Side-chain changes in a nanobody modelled against a phage connector protein

The target is the phage gp6-like head-tail connector protein from Enterococcus.

Target sequence: MNKEQANELATKELANFKKRMKIFGKSEDENLENILSASFMRINQLVGPYDANNDLNFIELVFERSRYAYNDSIEYFEGNFQSFILDYSLQNMIMDGD

Starting nanobody, numbered sequentially along the chain like the target: QVQLQESGGGLVQPGGSLRLSCAASGSTSGIHLMGWYRQPPGKQREWVATILYGGLTAYADSVKGRFAISRDNAKNTVYLQMNDLKPEDTAVYYCNAQVGFRNSWGQGTQVTVSS

The two are predicted to dock like this:
């Protein structure tokens, strides 16, 4: 996932993230989009590609990482979510015949 | 494209040990997991172990406590240390790397555990 793709996804998901965080108004939108974009890129690195058709778990990881980043606690995210990251990555392993 | 080259297979007695290696080359900068699978004689390929980009590991129940997967981050090389080997571990072992929605597979290395 490149930065342009992550920015597009962050803009798309901004409203949902704001609802989850109970953030009203638009004054923080640029900051929240930057946080979300960084989260999309990091989660893609950790667990592999985002699939918009069947990826509620990917979005959950993005939103939780973004919540940790918003609360100045990013250093705790990966440790606290180790089991989720592992389980999701294993569920999505591809065993193709090619 | 990612190319994978396995080594370290061979013939070993029950209770013995082997260490498999898998070197990744080519376009390796998107690999988010690597792992080992095996195909026993007359059976389907089965998952053995996986290591994620972040270093988390997982194992099939049949090998937990006997096998250990590790990675040299600088070399894009993954190892499978196999201890306390049993006849049922006899198989062709395949290395796997996943980049995006694509898998890459090695050619396989034969492990034979026999008296």
């Amino acid at each position: 996932m490149n930065k342009e793709q992550a920015n597009e996804l962050a803009t798309k998901e901004l409203a949902n993230f704001k609802k989850r965080m109970k953030i009203f108004g638009k004054s923080e939108d640029e900051n929240l989009e930057n946080i979300l974009s960084a989260s999309f890129m990091r989660i893609n690195q950790l667990v592999g590609p985002y699939d918009a058709n069947n990826d509620l778990n990917f979005i959950e990881l993005v939103f939780e990482r973004s919540r940790y980043a918003y609360n100045d606690s990013i250093e705790y995210f990966e440790g606290n979510f180790q089991s989720f990251i592992l389980d999701y990555s294993l569920q999505n392993m591809i065993m193709d015949g090619d | 494209q990612v190319q994978l080259q396995e080594s370290g297979g061979g013939l070993v007695q029950p209770g013995g040990s082997l260490r498999l290696s898998c070197a990744a080359s080519g376009s390796t900068s998107g690999i988010h997991l690597m792992g080992w699978y095996r195909q026993p004689p007359g059976k389907q390929r089965e998952w053995v172990a996986t290591i994620l980009y972040g270093g988390l590991t997982a194992y099939a129940d049949s090998v937990k406590g006997r096998f250990a997967i590790s990675r040299d981050n600088a070399k894009n090389t993954v190892y499978l240390q196999m201890n306390d080997l049993k006849p049922e571990d006899t198989a062709v072992y395949y290395c796997n790397a996943q980049v995006g929605f694509r898998n890459s597979w090695g050619q396989g290395t034969q492990v034979t555990v026999s008296s």

All structures and binding outcomes here are predictions from modelled complexes, not measurements.

Engineered into the starting design, which is the first parent, L33R+L52I+L56M is predicted to loosen binding. In the parent, CDR1 residue L33 rests on target M93, while in CDR2, L52 lies against target L86 and S89, and L56 against Q82, I85 and L86. The mutant has no reliable placement. A charge beside the target's methionine or the reshaping of either CDR2 side chain could be responsible.

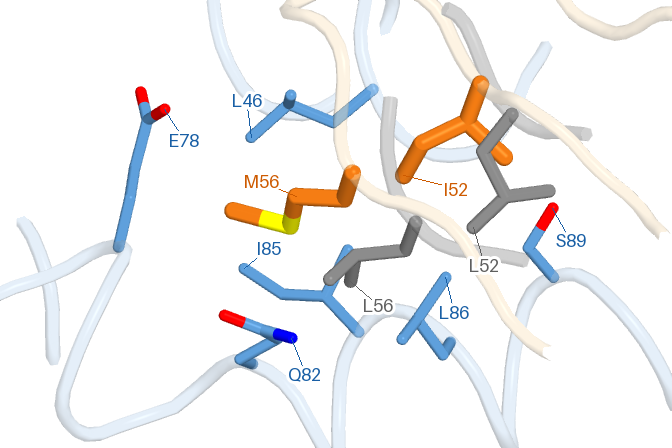
Binder mutations L56M and L52I near target Q82, I85, L86 and S89, with old side chains gray, new ones orange and target residues blue. Each close-up shows one of several predicted models, with close polar atoms joined by dashes; only those that persist from model to model count as bonds in the text.

What L33M+F101Y+N103T does, in the model, is boost binding. The longer, flexible M33 keeps target M93 and also reaches S89. In CDR3, Y101 retains the contact with target P49 but not D51, and T103 stays against target I94 without the asparagine's backbone hydrogen bond. The extra reach of M33 may outweigh these losses, although the three mutations are not separated. This mutant becomes the parent.

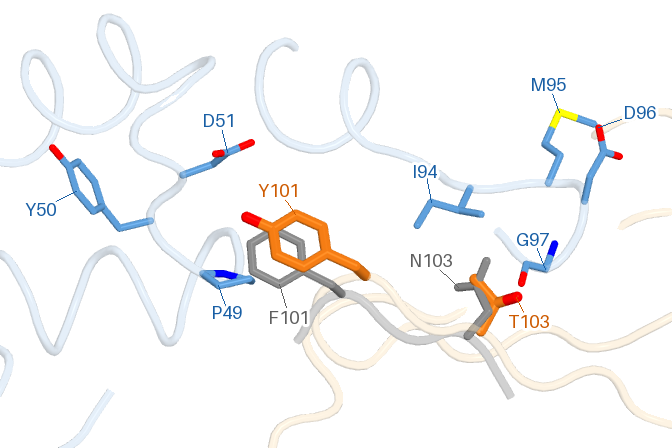
Binder mutations F101Y and N103T near target P49, D51 and I94.

Relative to that parent, L52T+L56I reduces predicted binding sharply. The two leucines together cover target Q82, I85, L86 and S89, along one helix, and their replacements yield no dependable complex. Threonine and isoleucine both branch close to the backbone, and threonine is also shorter and more polar, so they may fit this largely nonpolar surface poorly.

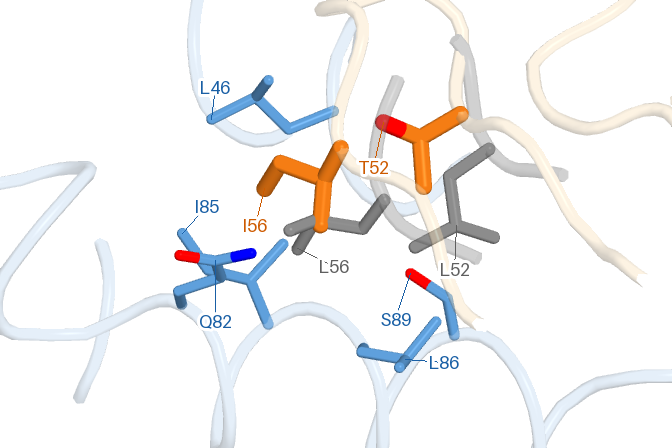
Binder mutations L56I and L52T near target Q82, I85, L86 and S89.

In simulations of the complex, Y53R+L56G binds far less favorably than the parent. CDR2 residue Y53 normally lies against target Q45 and hydrogen-bonds to it. Arginine replaces that ring with a flexible, charged chain, while glycine removes the side chain covering target Q82, I85 and L86. No convincing pose emerges, perhaps because two supports of the loop change at once.

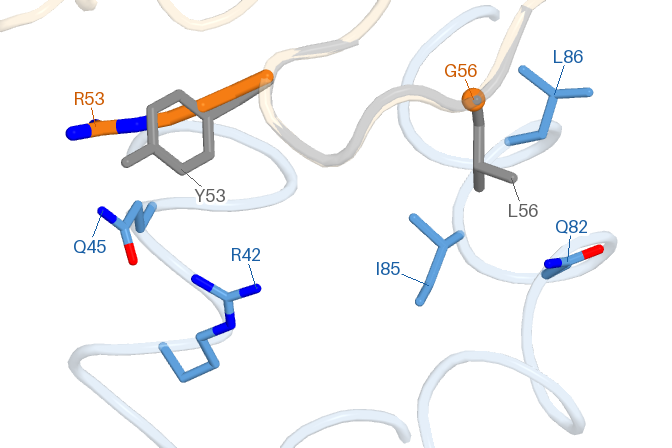
Binder mutations Y53R and L56G, overlaid on the parent's pose, near target R42, Q45, Q82, I85 and L86.

With N96G in place, the binder is expected to bind much worse. N96, at the base of CDR3, only grazes target I94, and glycine makes no lasting contact. Binder Q98 and T103 also lose their packing on I94. Since this is a single mutation, it suggests that a side chain at position 96 helps hold the surrounding loop against the target.

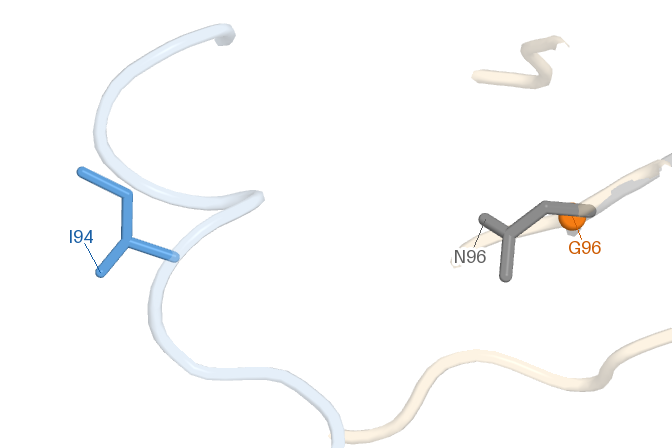
Binder mutation N96G near target I94.

The predicted affinity of T50N+Y53W+L56R trails that of the parent by a wide margin. The mutations put a polar amide where binder T50 meets target L90, a larger ring where Y53 bonds to target Q45, and a charge where L56 covers target I85 and L86. Each could disturb the CDR2 fit, but the uncertain pose leaves their shares unknown.

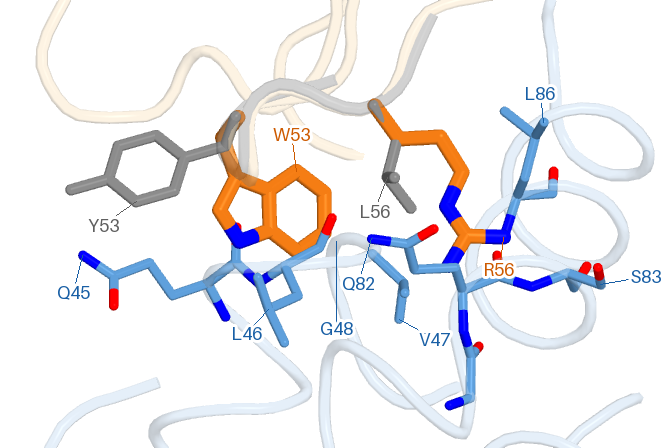
Binder mutations L56R and Y53W, overlaid on the parent's pose, near target Q45, L46, Q82 and L86.

Introduced into the parent, V99A+Y101R is predicted to tighten binding. R101 exchanges the tyrosine's packing on target P49 for a salt bridge with target D51. V99 had no persistent contact, and the smaller A99 just brushes P49. In CDR1, H32 gains a hydrogen bond to the backbone of target V47. Charge pairing is an attractive explanation, though alanine may also help the loop settle. Both mutations are carried into the new parent.

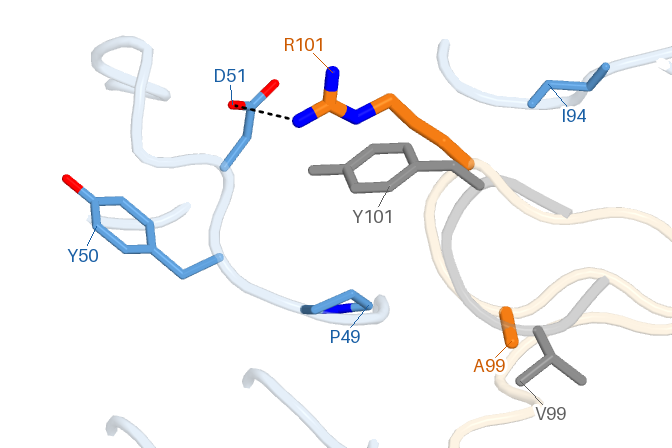
Binder mutations Y101R and V99A near target P49, D51 and I94.

The modelled effect of Y53R+G54S+G100Q is a large drop in binding. R53 still lies against target Q45 and hydrogen-bonds to its backbone. S54, like the glycine, only skims target L46, and Q100 lightly touches target M1 and P49 in place of P49 and I94. These small shifts do not explain the loss, though the two glycines may permit loop shapes that other residues strain to adopt.

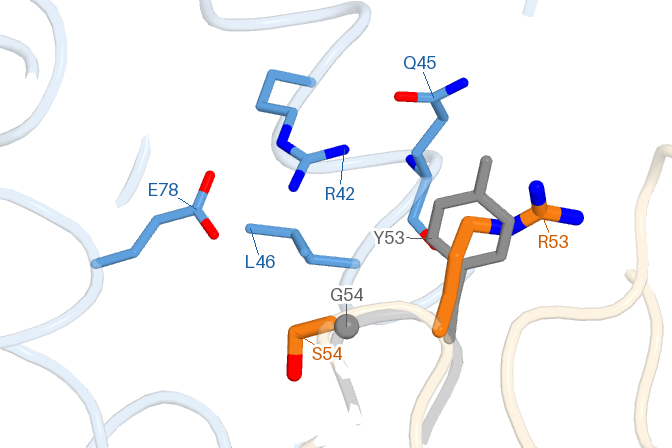
Binder mutations Y53R and G54S near target R42, Q45 and L46.

Compared with the parent, M33L+T103S lowers predicted binding. Restoring leucine at position 33 keeps target M93 but gives up S89, while S103 still meets target I94. Binder H32 loses its bond to the target V47 backbone, and new packing of binder T50 on M93 and R101 on P49 evidently does not compensate. The result fits an advantage for methionine's reach, although the loss of threonine's methyl group could also contribute.

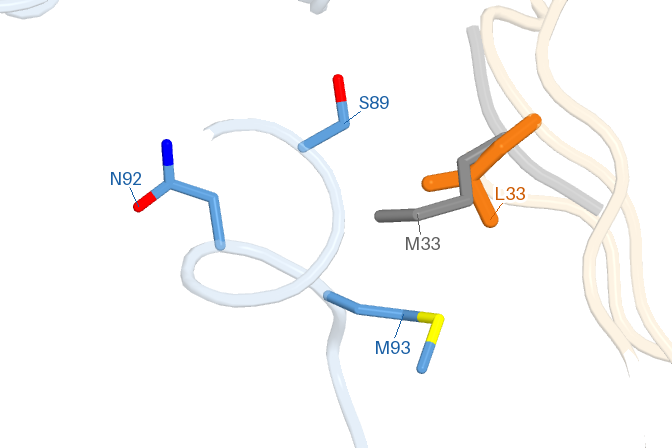
Binder mutation M33L near target S89, N92 and M93.

When the complex is simulated, G54L+L56E+T103G binds much less favorably than the parent and finds no trustworthy orientation. Leucine adds bulk where G54 just approaches target L46, glutamate brings a charge to the patch around target I85 and L86, and glycine removes the side chain resting on target I94. Burying an unpaired carboxylate is usually costly, but any of the three could matter.

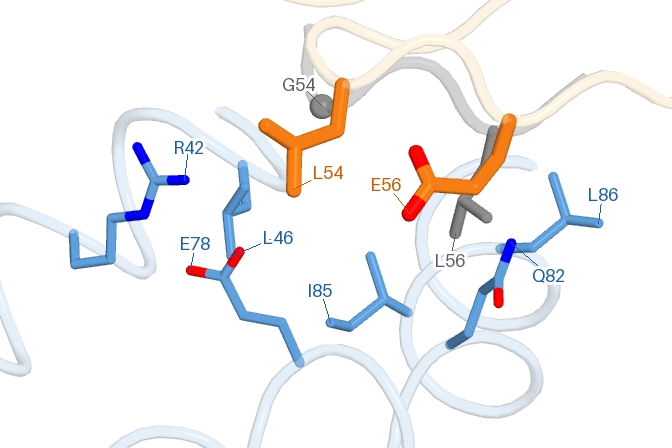
Binder mutations L56E and G54L near target L46, Q82, I85 and L86.

Carrying L52Q+G54S, the binder is expected to bind far more weakly. Glutamine places a polar amide where L52 covers target I85, L86 and S89, and serine restricts the loop beside target L46. The complex is no longer well defined. An earlier mutant containing G54S kept its pose, which casts some suspicion on the loss of the leucine.

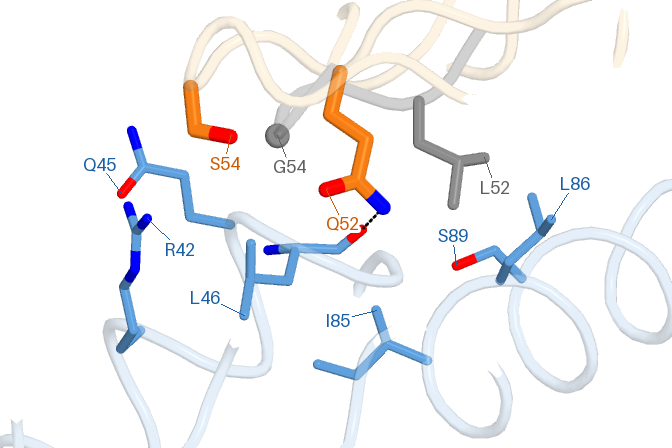
Binder mutations L52Q and G54S near target L46, I85, L86 and S89.

The computed affinity of Y53R+G100D falls well below the parent's. R53 remains against target Q45 but without the tyrosine's hydrogen bond, and D100 keeps only a glancing contact with target P49. Binder T103 gains a bond to the target I94 backbone, while H32 loses its bond to V47. Every mutant containing Y53R has fared badly, consistent with a preference for tyrosine, but each has also altered at least one other position.

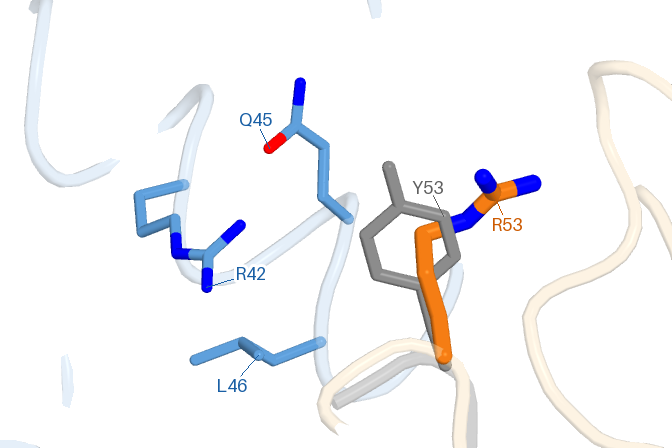
Binder mutation Y53R near target R42, Q45 and L46.

Built into the parent, G54E+G100P+T103R is predicted to weaken binding greatly. Both glycines lie at the edge of contact, G54 by target L46 and G100 by target P49 and I94. Glutamate and especially proline narrow the backbone shapes available there, while arginine puts a long, charged chain where T103 meets I94. Without a credible pose, loop strain and crowding remain conjectures.

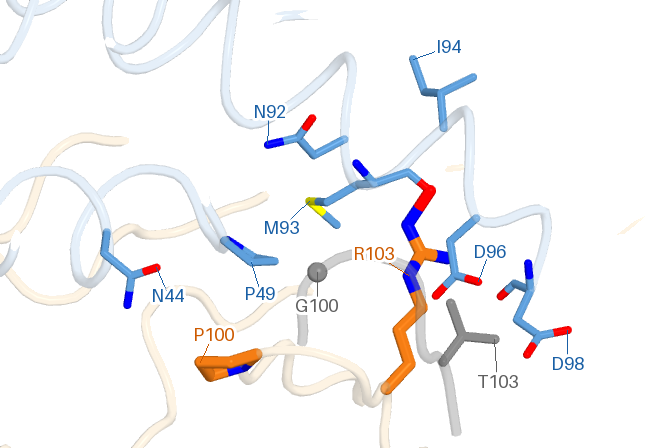
Binder mutations T103R and G100P near target P49, I94, D96 and D98.

What Y53T+G54W+T57V does to modelled binding is cut it severely. Threonine is probably too short to reproduce the Y53 contact with target Q45, and tryptophan adds a large ring beside target L46. T57 has only a marginal contact with target L86, and valine is of similar size. The first two mutations therefore seem likelier causes, although no firm pose is available to check this.

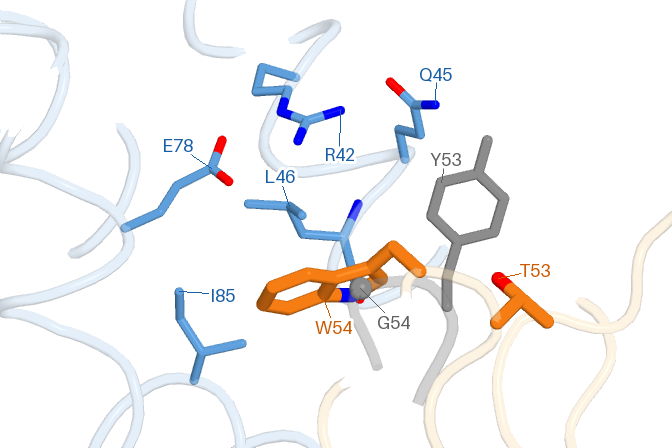
Binder mutations G54W and Y53T near target R42, Q45 and L46.

Against the parent, R101G+T103S brings a steep fall in predicted binding. The salt bridge to target D51 disappears, leaving G101 faintly touching target P49 and I94, while S103 stays on I94. Framework W47 also loses target M93, and binder Q98 loses a hydrogen bond to the target N92 backbone. The fall exceeds that of the other T103S mutant, suggesting that the arginine helps secure the wider interface.

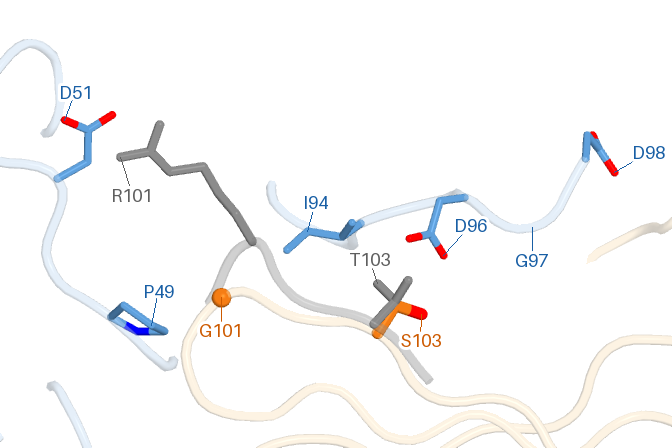
Binder mutations T103S and R101G near target P49, D51 and I94.

Simulated with the target, L52Q+G100S+R101L binds far less favorably than the parent. Glutamine again replaces the leucine over target I85, L86 and S89, serine stiffens CDR3 near target P49, and leucine cannot pair with target D51. The binder's position is left unresolved, plausibly because a nonpolar contact and a charge pair are both given up.

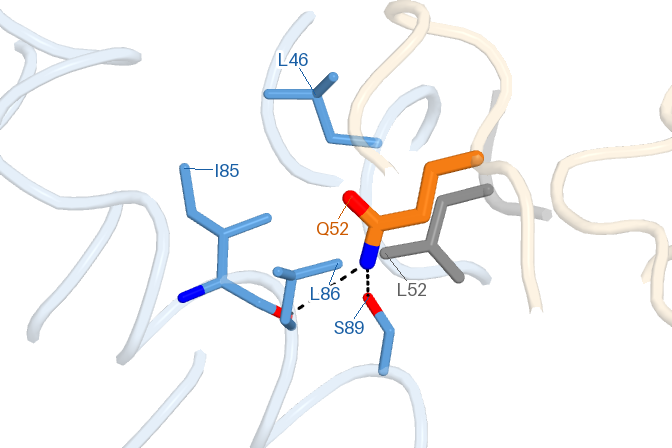
Binder mutation L52Q near target I85, L86 and S89.

With N96W in place, the binder is expected to bind better. Where asparagine only grazed target I94, tryptophan packs against M93 and hydrogen-bonds to the I94 backbone, a pairing that suits its broad ring and NH donor. Elsewhere, framework R45 gains target M95, binder T50 gains M93, and R101 forms a backbone-to-backbone hydrogen bond with target D98. Read alongside N96G, this single mutation suggests that filling the space here supports the contacts around it. The mutant becomes the parent.

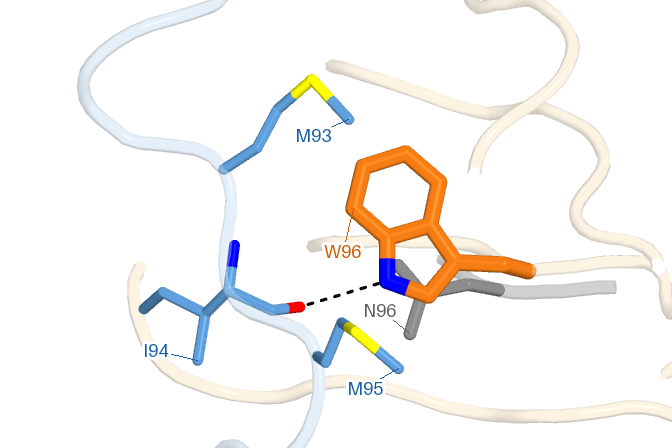
Binder mutation N96W near target M93, I94 and M95.

The affinity predicted for G54S+W96L+R102V lags far behind that of this parent. Leucine offers target M93 less surface than tryptophan and has no side-chain donor for the I94 backbone. Valine removes a positive charge that lightly touches target D98, and serine again replaces the glycine near target L46. No pose is established with confidence, so the loss cannot be assigned to W96L alone.

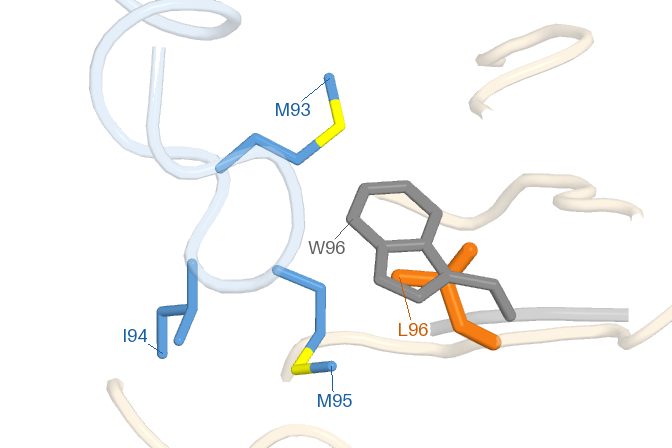
Binder mutation W96L near target M93, I94 and M95.

Engineered into the parent, T50E+Y53L is predicted to loosen binding markedly. T50 sits against target L90 and M93, a nonpolar setting that probably accommodates glutamate poorly. Leucine at position 53 cannot supply the tyrosine's side-chain hydrogen bond to target Q45. The complex is too uncertain to tell these effects apart.

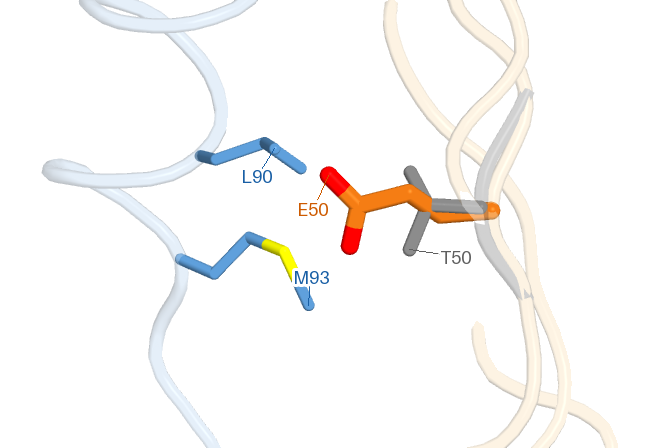
Binder mutation T50E, overlaid on the parent's pose, near target L90 and M93.

The best design overall is the N96W mutant, which differs from the start by L33M+N96W+V99A+F101R+N103T. It is predicted to bind far better than the starting nanobody, with a confidently modelled interface.

Final sequence: QVQLQESGGGLVQPGGSLRLSCAASGSTSGIHMMGWYRQPPGKQREWVATILYGGLTAYADSVKGRFAISRDNAKNTVYLQMNDLKPEDTAVYYCWAQAGRRTSWGQGTQVTVSS

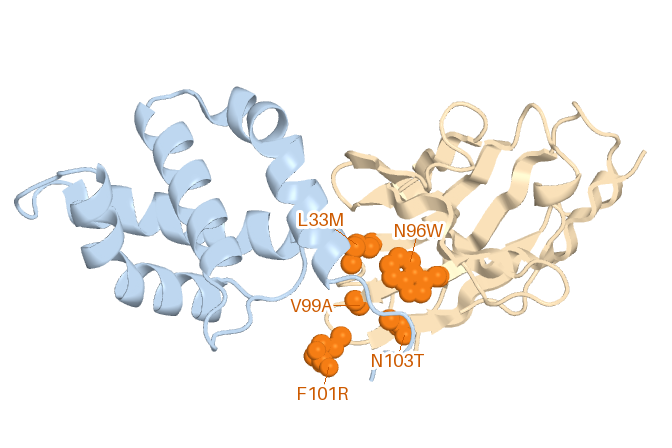
The whole final complex, with the target pale blue, the binder pale orange and the side chains that differ from the start shown as orange spheres.

The predictions favor a binder that covers the target helix from Q82 to L90 with nonpolar side chains and grips the following loop through both packing and backbone hydrogen bonds. On the helix, binder L52 and L56 carry much of the contact, with the small T50 and A58 beside them. Binder Y53 bonds to target Q45, and H32 to the backbone of V47. Every mutant that alters CDR2 fares worse, even with conservative replacements, although all carry several mutations.

Around target M93, the models favor a flexible methionine at binder position 33 and a tryptophan at 96, the one gain traced to a single mutation. Framework Y37, R45, W47 and W105 complete the packing on target M93 and M95. Binder W96, Q98, T103 and W105 hydrogen-bond to the target backbone between N92 and G97. Position 101 appears to prefer arginine, which pairs with target D51 in earlier models and with D98 in the final one, so a positive charge near these aspartates is better supported than any one partner.

The changes to avoid, on these predictions, are glycine at binder position 96, charged or amide side chains at 50, 52 and 56, loss of Y53 or R101, and replacement of the loop glycines at 54 and 100. Only the first of these is tested alone; the rest are inferred from combinations.